Client: A glutamate on a helix of my target is paired with both a lysine and an arginine of my nanobody. The target is RaiA, a ribosome-associated translation inhibitor from Pseudomonadaceae, or possibly one domain of it.

Target sequence: MQILVNSNHSVDVTSSLEEHVKATVESELERFDDQLTRVEVHLNDENSGKSGPQDKRCQMEARVKGHEPISTSHKADSLNLAIDGCAEKLSHALAHALDKKLNHH

Starting nanobody: QVQLVETGGGLVQAGGSLRLSCVASGGNFRIYYMGWFRQAPGKERDFVAGILYKKNRIYYQDSVKGRFTISRDNAKNTVYLQMNSLKPEDTAVYYCKAIVRNRGSGGESSKVWGRGTLVTVSS

Backbone model:
């Protein structure tokens, strides 16, 4: 899968941040790799660098072969927590959408 | 239920070294990622270093490159952080994070954090 990382004006996407995002998405979505073409990641700091509760936001959109795209989002106190939560939600959403056995368990 | 236990923290003078260990245990699981984060007082938890297991890809925060080395022992489900040339700015609680998949969970990943180990670097 291809991983694209974008941000708003208040989040500076360094090479280290981009590498961490790619590592997280690759590890969380590894079992879906054959079914995904691309994952788009959008990072946002809603307080423009000022501290505040759950002011960091991550959105992810997975492009799924033979299925409409699946999107999730997560807000947290830090970018790392927002990224982690968003990837977990996306993994759960992909499992639910692509594995009929998930309705059973 | 996977648990992570960090050891190796302590007090060290600037320029010194410490080696942190993180052991994953508890049940039947496979590790996909292990990494280190740190939290200084009044700051958010920040990424330090990580290993993506499948591709054996290693990542470092820019401020620790050349000073810190992450490594793993697959037989022991352990990652290490060798911290050299320590600075007072490295003072923090260091947390281990893992992404694992438990057998019988439908292939869903779980994020696990350790309790942390304190590293204090005095000038």
């Amino acid at each position: 899968m291809q991983i694209l990382v974008n941000s708003n004006h208040s989040v500076d996407v360094t090479s280290s941040l981009e590498e961490h995002v790619k590592a997280t998405v690759e590890s969380e979505l590894e079992r879906f790799d054959d079914q995904l073409t691309r994952v788009e990641v959008h990072l946002n700091d809603e307080n423009s660098g000022k501290s505040g509760p759950q002011d960091k936001r991550c959105q992810m959109e997975a492009r799924v072969k033979g299925h409409e795209p699946i999107s999730t989002s997560h807000k947290a106190d830090s970018l790392n927590l927002a990224i982690d939560g968003c990837a977990e939600k996306l993994s759960h959403a992909l499992a639910h959408a692509l594995d009929k056995k998930l309705n059973h368990h | 239920q996977v648990q992570l236990v960090e050891t190796g923290g302590g007090l060290v003078q600037a320029g010194g070294s410490l080696r942190l260990s993180c052991v994953a245990s508890g049940g039947n699981f496979r590790i996909y990622y292990m990494g280190w984060f740190r939290q200084a007082p009044g700051k958010e938890r920040d990424f330090v270093a990580g290993i993506l297991y499948k591709k054996n890809r290693i990542y470092y925060q820019d401020s620790v490159k050349g000073r810190f080395t992450i490594s793993r022992d697959n037989a022991k489900n352990t990652v290490y952080l060798q911290m050299n040339s320590l600075k007072p700015e490295d003072t923090a609680v260091y947390y281990c994070k893992a992404i694992v998949r438990n057998r019988g969970s439908g292939g869903e990943s779980s994020k696990v954090w350790g309790r942390g180990t304190l590293v204090t670097v005095s000038s």

Consultant: That is target E26, with binder K55 and R57, numbering sequentially along each chain rather than by an antibody scheme. Every structure and outcome here is computed, not measured. We compare each mutant with the incumbent, the best design so far.

Client: Take L to F at position 52 in CDR2, with I to L at position 99 in CDR3. L52 rests on target E26 and S27, and I99 on E28. Does this mutant retain less predicted affinity?

Consultant: Yes, less. No reliable pose emerges, so I cannot separate the two mutations.

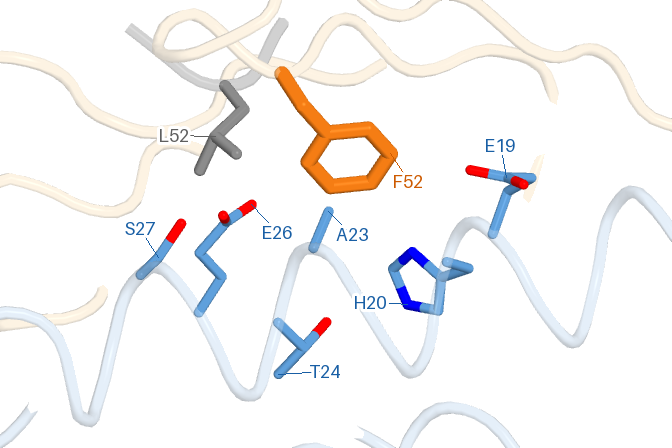
L to F at position 52 near target E26 and S27, with the old side chain gray, the new one orange and target residues blue. Here and below, any dashes link polar atoms that lie close in one sampled model; only those that persist from model to model count as bonds in the text.

Client: Summarise the predicted consequence of I to V at position 99, where isoleucine touches target E28.

Consultant: Predicted binding is essentially unaltered. Valine touches target S27 instead, so a slightly smaller branched group seems tolerated. The incumbent stays.

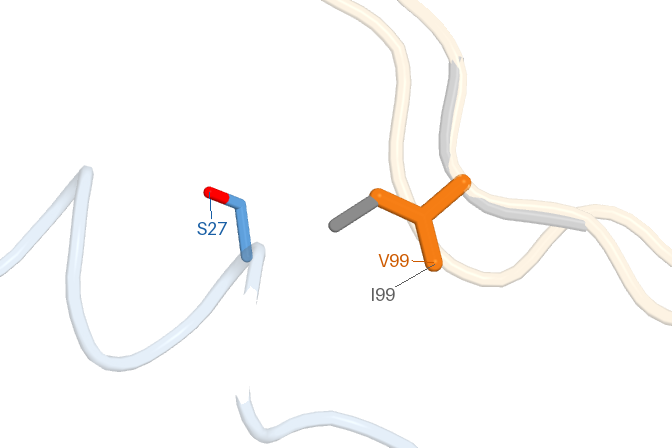
I to V at position 99 beside target S27, with the old binder overlaid on the new pose.

Client: What does L to H at position 52, the leucine against target E26 and S27, do to predicted affinity?

Consultant: Lowers it, leaving no dependable pose. Given the phenylalanine mutant too, rigid rings may fit poorly against this helix.

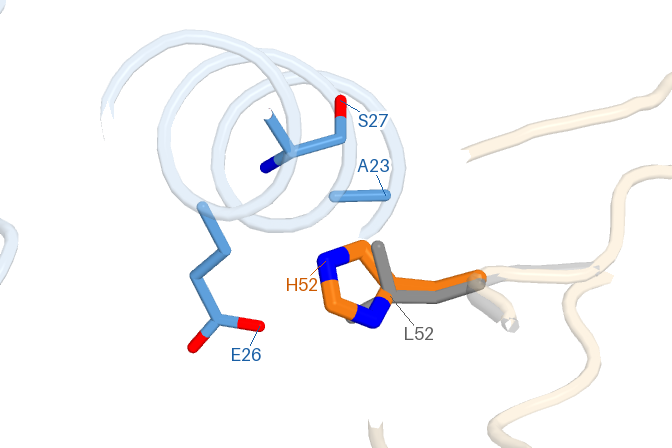
L to H at position 52, overlaid on the earlier pose near target A23, E26 and S27.

Client: Consider Y to L at position 32 in CDR1, with E to R at position 108 in CDR3. Y32 lies on target E30, while E108 grazes R31, H92 and A95. Is predicted affinity lower?

Consultant: No, higher, and this becomes the incumbent. L32 makes little contact, R108 hydrogen-bonds to target H92, and binder R30 gains a salt bridge to target E30. Reversing a negative charge plausibly suits this acidic surface, but neither mutation is isolated.

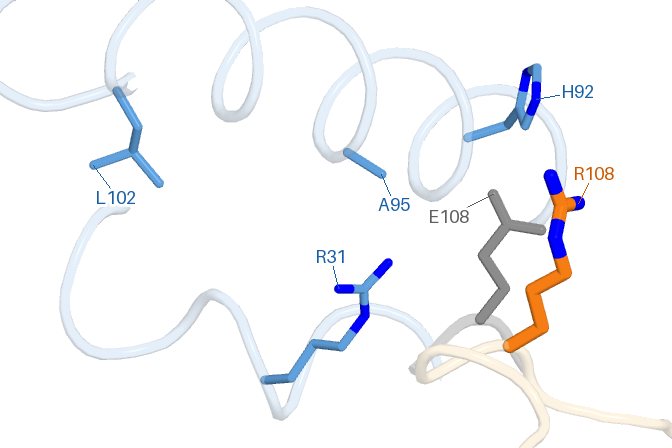
E to R at position 108 near target R31, H92 and A95.

Client: Summarise the expected effect of K to R at position 54, a CDR2 lysine lying against target E30.

Consultant: Enhanced binding is predicted, so it carries forward. Arginine keeps that contact and hydrogen-bonds to E30's backbone, although binder R108 loses its bond to H92. The longer side chain, with more hydrogen-bond donors, may reach the backbone more easily.

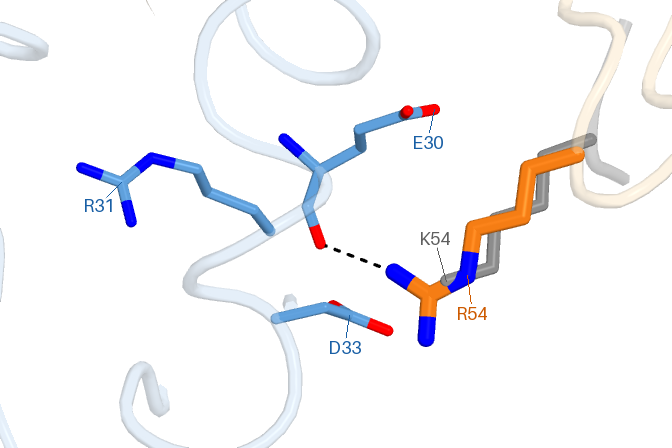
K to R at position 54 near target E30, R31 and D33.

Client: In CDR3, K97 pairs with target D84, and I99 now just brushes S27 and E28. What do K to R at position 97 and I to K at position 99 do?

Consultant: They lower predicted affinity. R97 keeps the salt bridge, while K99 pairs with target E28 and bonds to S27's backbone. However, binder S109 loses its hydrogen bond to E28, and binder Y33 and K111 lose packing. The new interactions may simply displace useful ones.

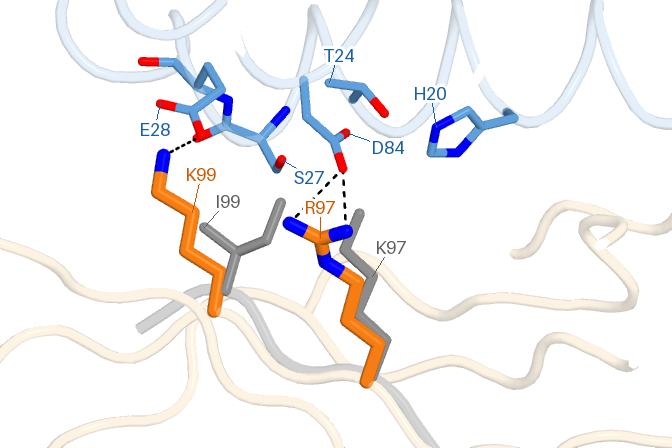
I to K at position 99 and K to R at position 97, near target S27, E28 and D84.

Client: Take L to P at position 52, R to L at position 54 and I to W at position 99. L52 covers target A23, E26 and S27, R54 holds E30, and I99 skims S27 and E28. Is less affinity predicted?

Consultant: Yes, far less, with no credible pose. Proline constrains the backbone, leucine cannot make arginine's hydrogen bond and tryptophan is bulky. Any could contribute.

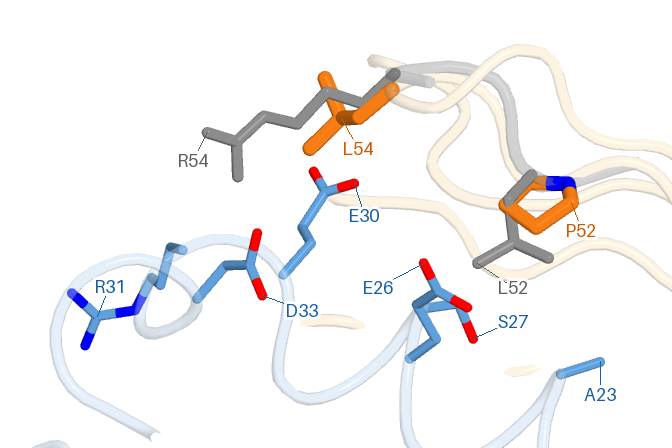
L to P at position 52 and R to L at position 54, overlaid on the earlier pose near target E26, S27 and E30.

Client: Summarise the prediction for I to N at position 99, R to H at position 108 and S to Y at position 109. I99 brushes target S27 and E28, R108 has no stable partner, and S109 hydrogen-bonds to E28.

Consultant: Predicted binding is greatly reduced. The pose shifts, with N99 bonding to target S27's backbone, Y109 lying on R31 and H108 unengaged. Losing the small serine's bond may matter, but the mutations are confounded.

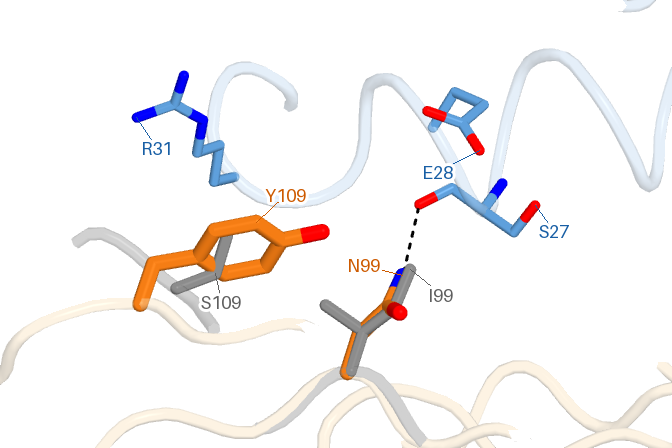
S to Y at position 109 and I to N at position 99 near target S27, E28 and R31, with the old binder overlaid on the new pose.

Client: Binder K55, in CDR2, now pairs with target D33. What does K to R at position 55 do?

Consultant: Lowers predicted affinity. Arginine makes the same salt bridge, so the contacts don't explain the drop.

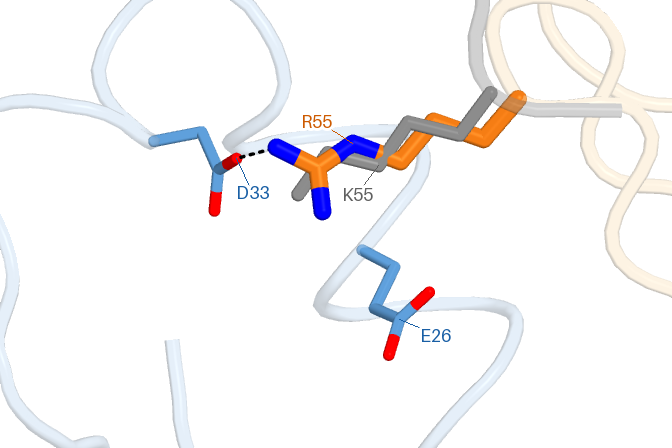
K to R at position 55 near target E26 and D33.

Client: With G to Y at position 107, a CDR3 glycine that grazes target R31, is predicted affinity lower?

Consultant: No, about the same, so glycine stays. Tyrosine lies against target R31 and A95, but extra contact here apparently adds little.

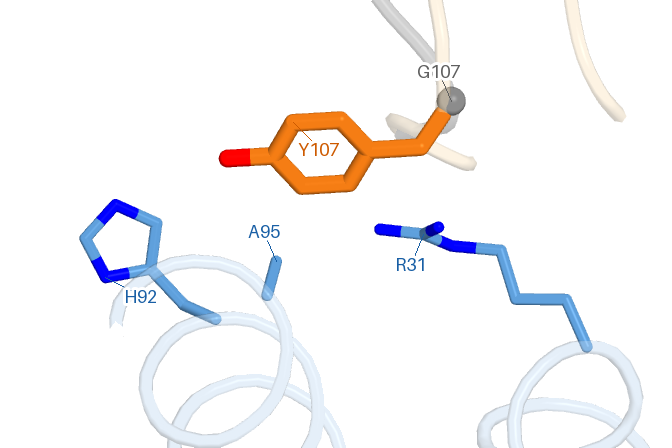
G to Y at position 107 near target R31, H92 and A95.

Client: Summarise the prediction for K to Y at position 111 in CDR3. The lysine pairs with target E28 and leans on D84.

Consultant: Greatly enhanced binding is expected, giving a new incumbent. Tyrosine lies across target T24, E28, D84 and E88 and hydrogen-bonds to E28. Binder R108 gains a salt bridge to E88, though R54 loses its backbone bond. The ring probably fills the space between the helices better than lysine, while still offering E28 a polar partner.

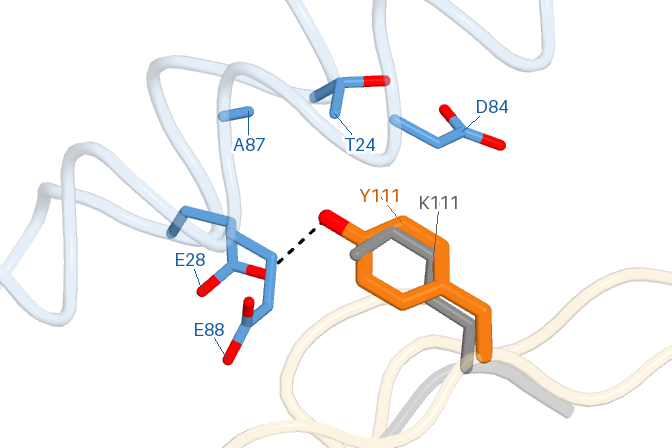
K to Y at position 111 among target T24, E28, D84 and E88.

Client: What about L to Y at position 32, Y to D at position 59 in CDR2 and I to D at position 99? L32 brushes target S27 and E30, and I99 brushes T24, S27 and E28. Y59 covers E19, K22 and A23 and bonds to E26.

Consultant: Predicted affinity falls steeply. The nanobody docks differently, with D59 at target S78, N80 and L81, and neither Y32 nor D99 making steady contact. Acidic target residues may repel the aspartates, and the ring at 59 is gone too.

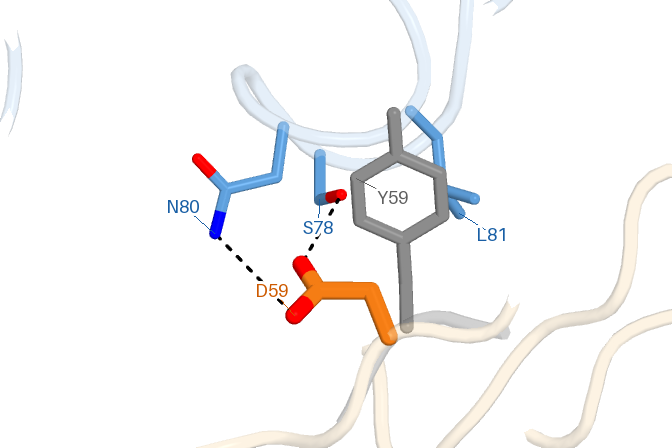
Y to D at position 59 near target S78, N80 and L81, with the old binder overlaid on the new pose.

Client: On this incumbent, where K55 still pairs with target D33, does K to R at position 55 leave less predicted affinity?

Consultant: No, about the same, although arginine has no steady partner. That salt bridge seems dispensable here. Arginine helps in neither background, and lysine stays.

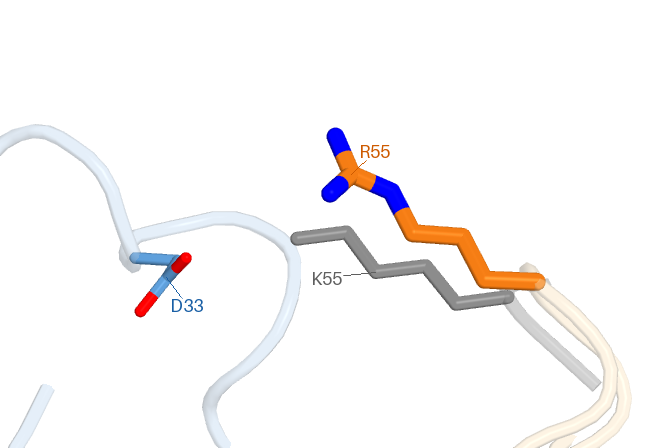
K to R at position 55 near target D33.

Client: Summarise the prediction for R to H at position 108 with S to V at position 109. R108 pairs with target E88 and rests on H92, while S109 bonds to E28.

Consultant: Modelled binding is greatly reduced. H108 disengages, V109 hardly reaches E28, and binder Y111 loses target T24. Histidine is shorter and mostly neutral, and valine lacks a hydroxyl, so either lost polar interaction could be responsible.

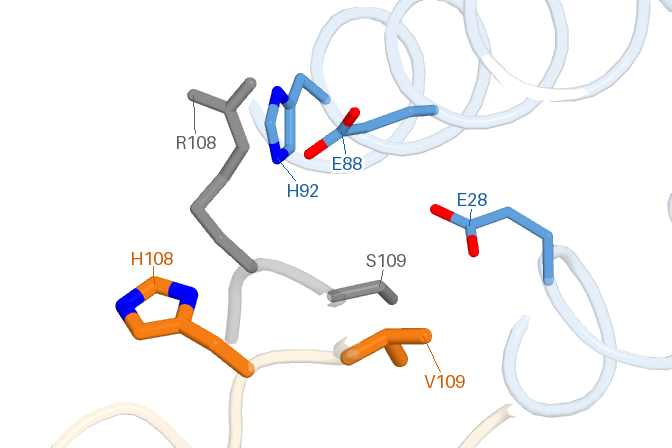
S to V at position 109 and R to H at position 108, near target E28, E88 and H92.

Client: What do Y to L at position 33, L to M at position 52 and R to I at position 101 do? Y33, in CDR1, touches target A23, and L52 covers A23, E26 and S27. R101, in CDR3, lies against the like-charged target R31.

Consultant: They raise predicted affinity, and all three carry forward. L33 covers target A23 and S27, M52 reaches S27 and E30, and I101 makes no steady contact. Relieved repulsion and flexible packing may both help, but no mutation earns separate credit.

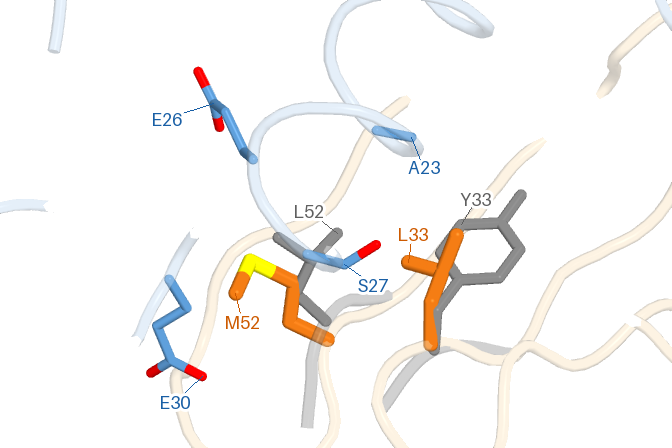
L to M at position 52 and Y to L at position 33, near target A23, S27 and E30.

Client: Take K to R at position 55, Y to W at position 59 and Y to H at position 111. K55 now touches target E30. Y59 covers K22, A23 and E26, bonding to E26, and Y111 spans T24, E28, D84 and E88. Is less affinity predicted?

Consultant: No, about the same, so the incumbent stays. R55 forms a salt bridge with target E30, W59 keeps the packing without the hydrogen bond, and H111 keeps the E28 bond and D84 contact. Gains and losses may cancel.

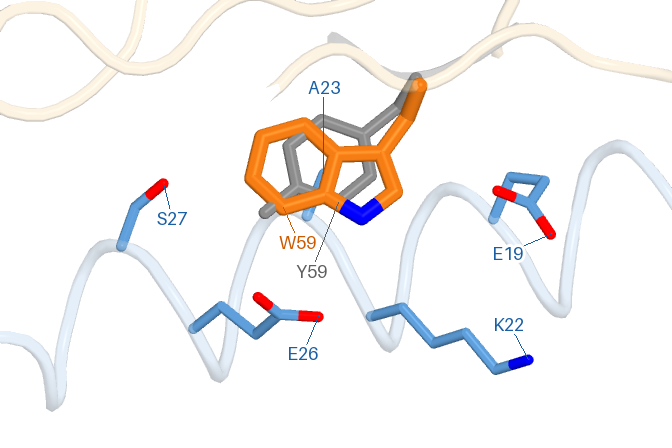
Y to W at position 59 near target K22, A23 and E26.

Client: Which design is best overall?

Consultant: The one carrying L32, L33, M52, R54, I101, R108 and Y111. It has a confidently modelled interface and is predicted to bind far better than the start.

Final nanobody: QVQLVETGGGLVQAGGSLRLSCVASGGNFRILLMGWFRQAPGKERDFVAGIMYRKNRIYYQDSVKGRFTISRDNAKNTVYLQMNSLKPEDTAVYYCKAIVINRGSGGRSSYVWGRGTLVTVSS

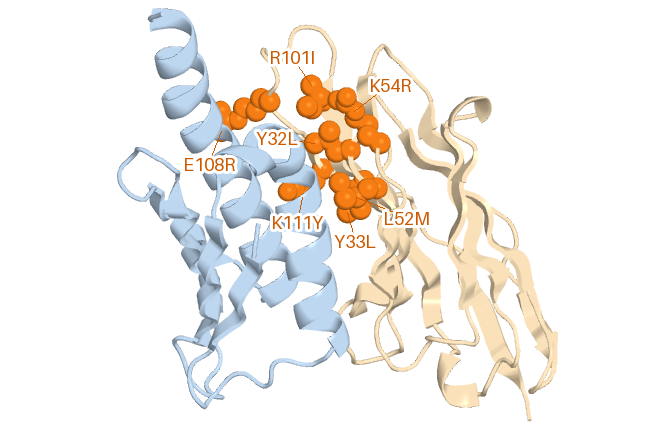
The whole final complex, with the target pale blue, the binder pale orange and side chains that differ from the start as orange spheres.

Client: What does this target want from a binder?

Consultant: The predictions favor packing along its acidic helices, backed by well-placed polar groups. The clearest preference is tyrosine at binder position 111, bonding to target E28, with histidine tolerated in one combination. Around it they favor R108 pairing with target E88, a small hydroxyl at 109 for E28, and K97 pairing with D84.

Along the helix bearing target A23, they favor an aromatic at binder position 59, aliphatic chains at 33 and 52, and isoleucine or valine at 99. Binder R57 pairs with target E26, and framework F47 covers E19, H20 and A23. Arginine is preferred to lysine at 54, although its contact does not persist.

They disfavor rings at 52 and, judging only from combined mutations, polar or bulky residues at 99, aspartate at 59, and replacing R108 and S109 together. A positive charge beside target R31 may also be worth avoiding.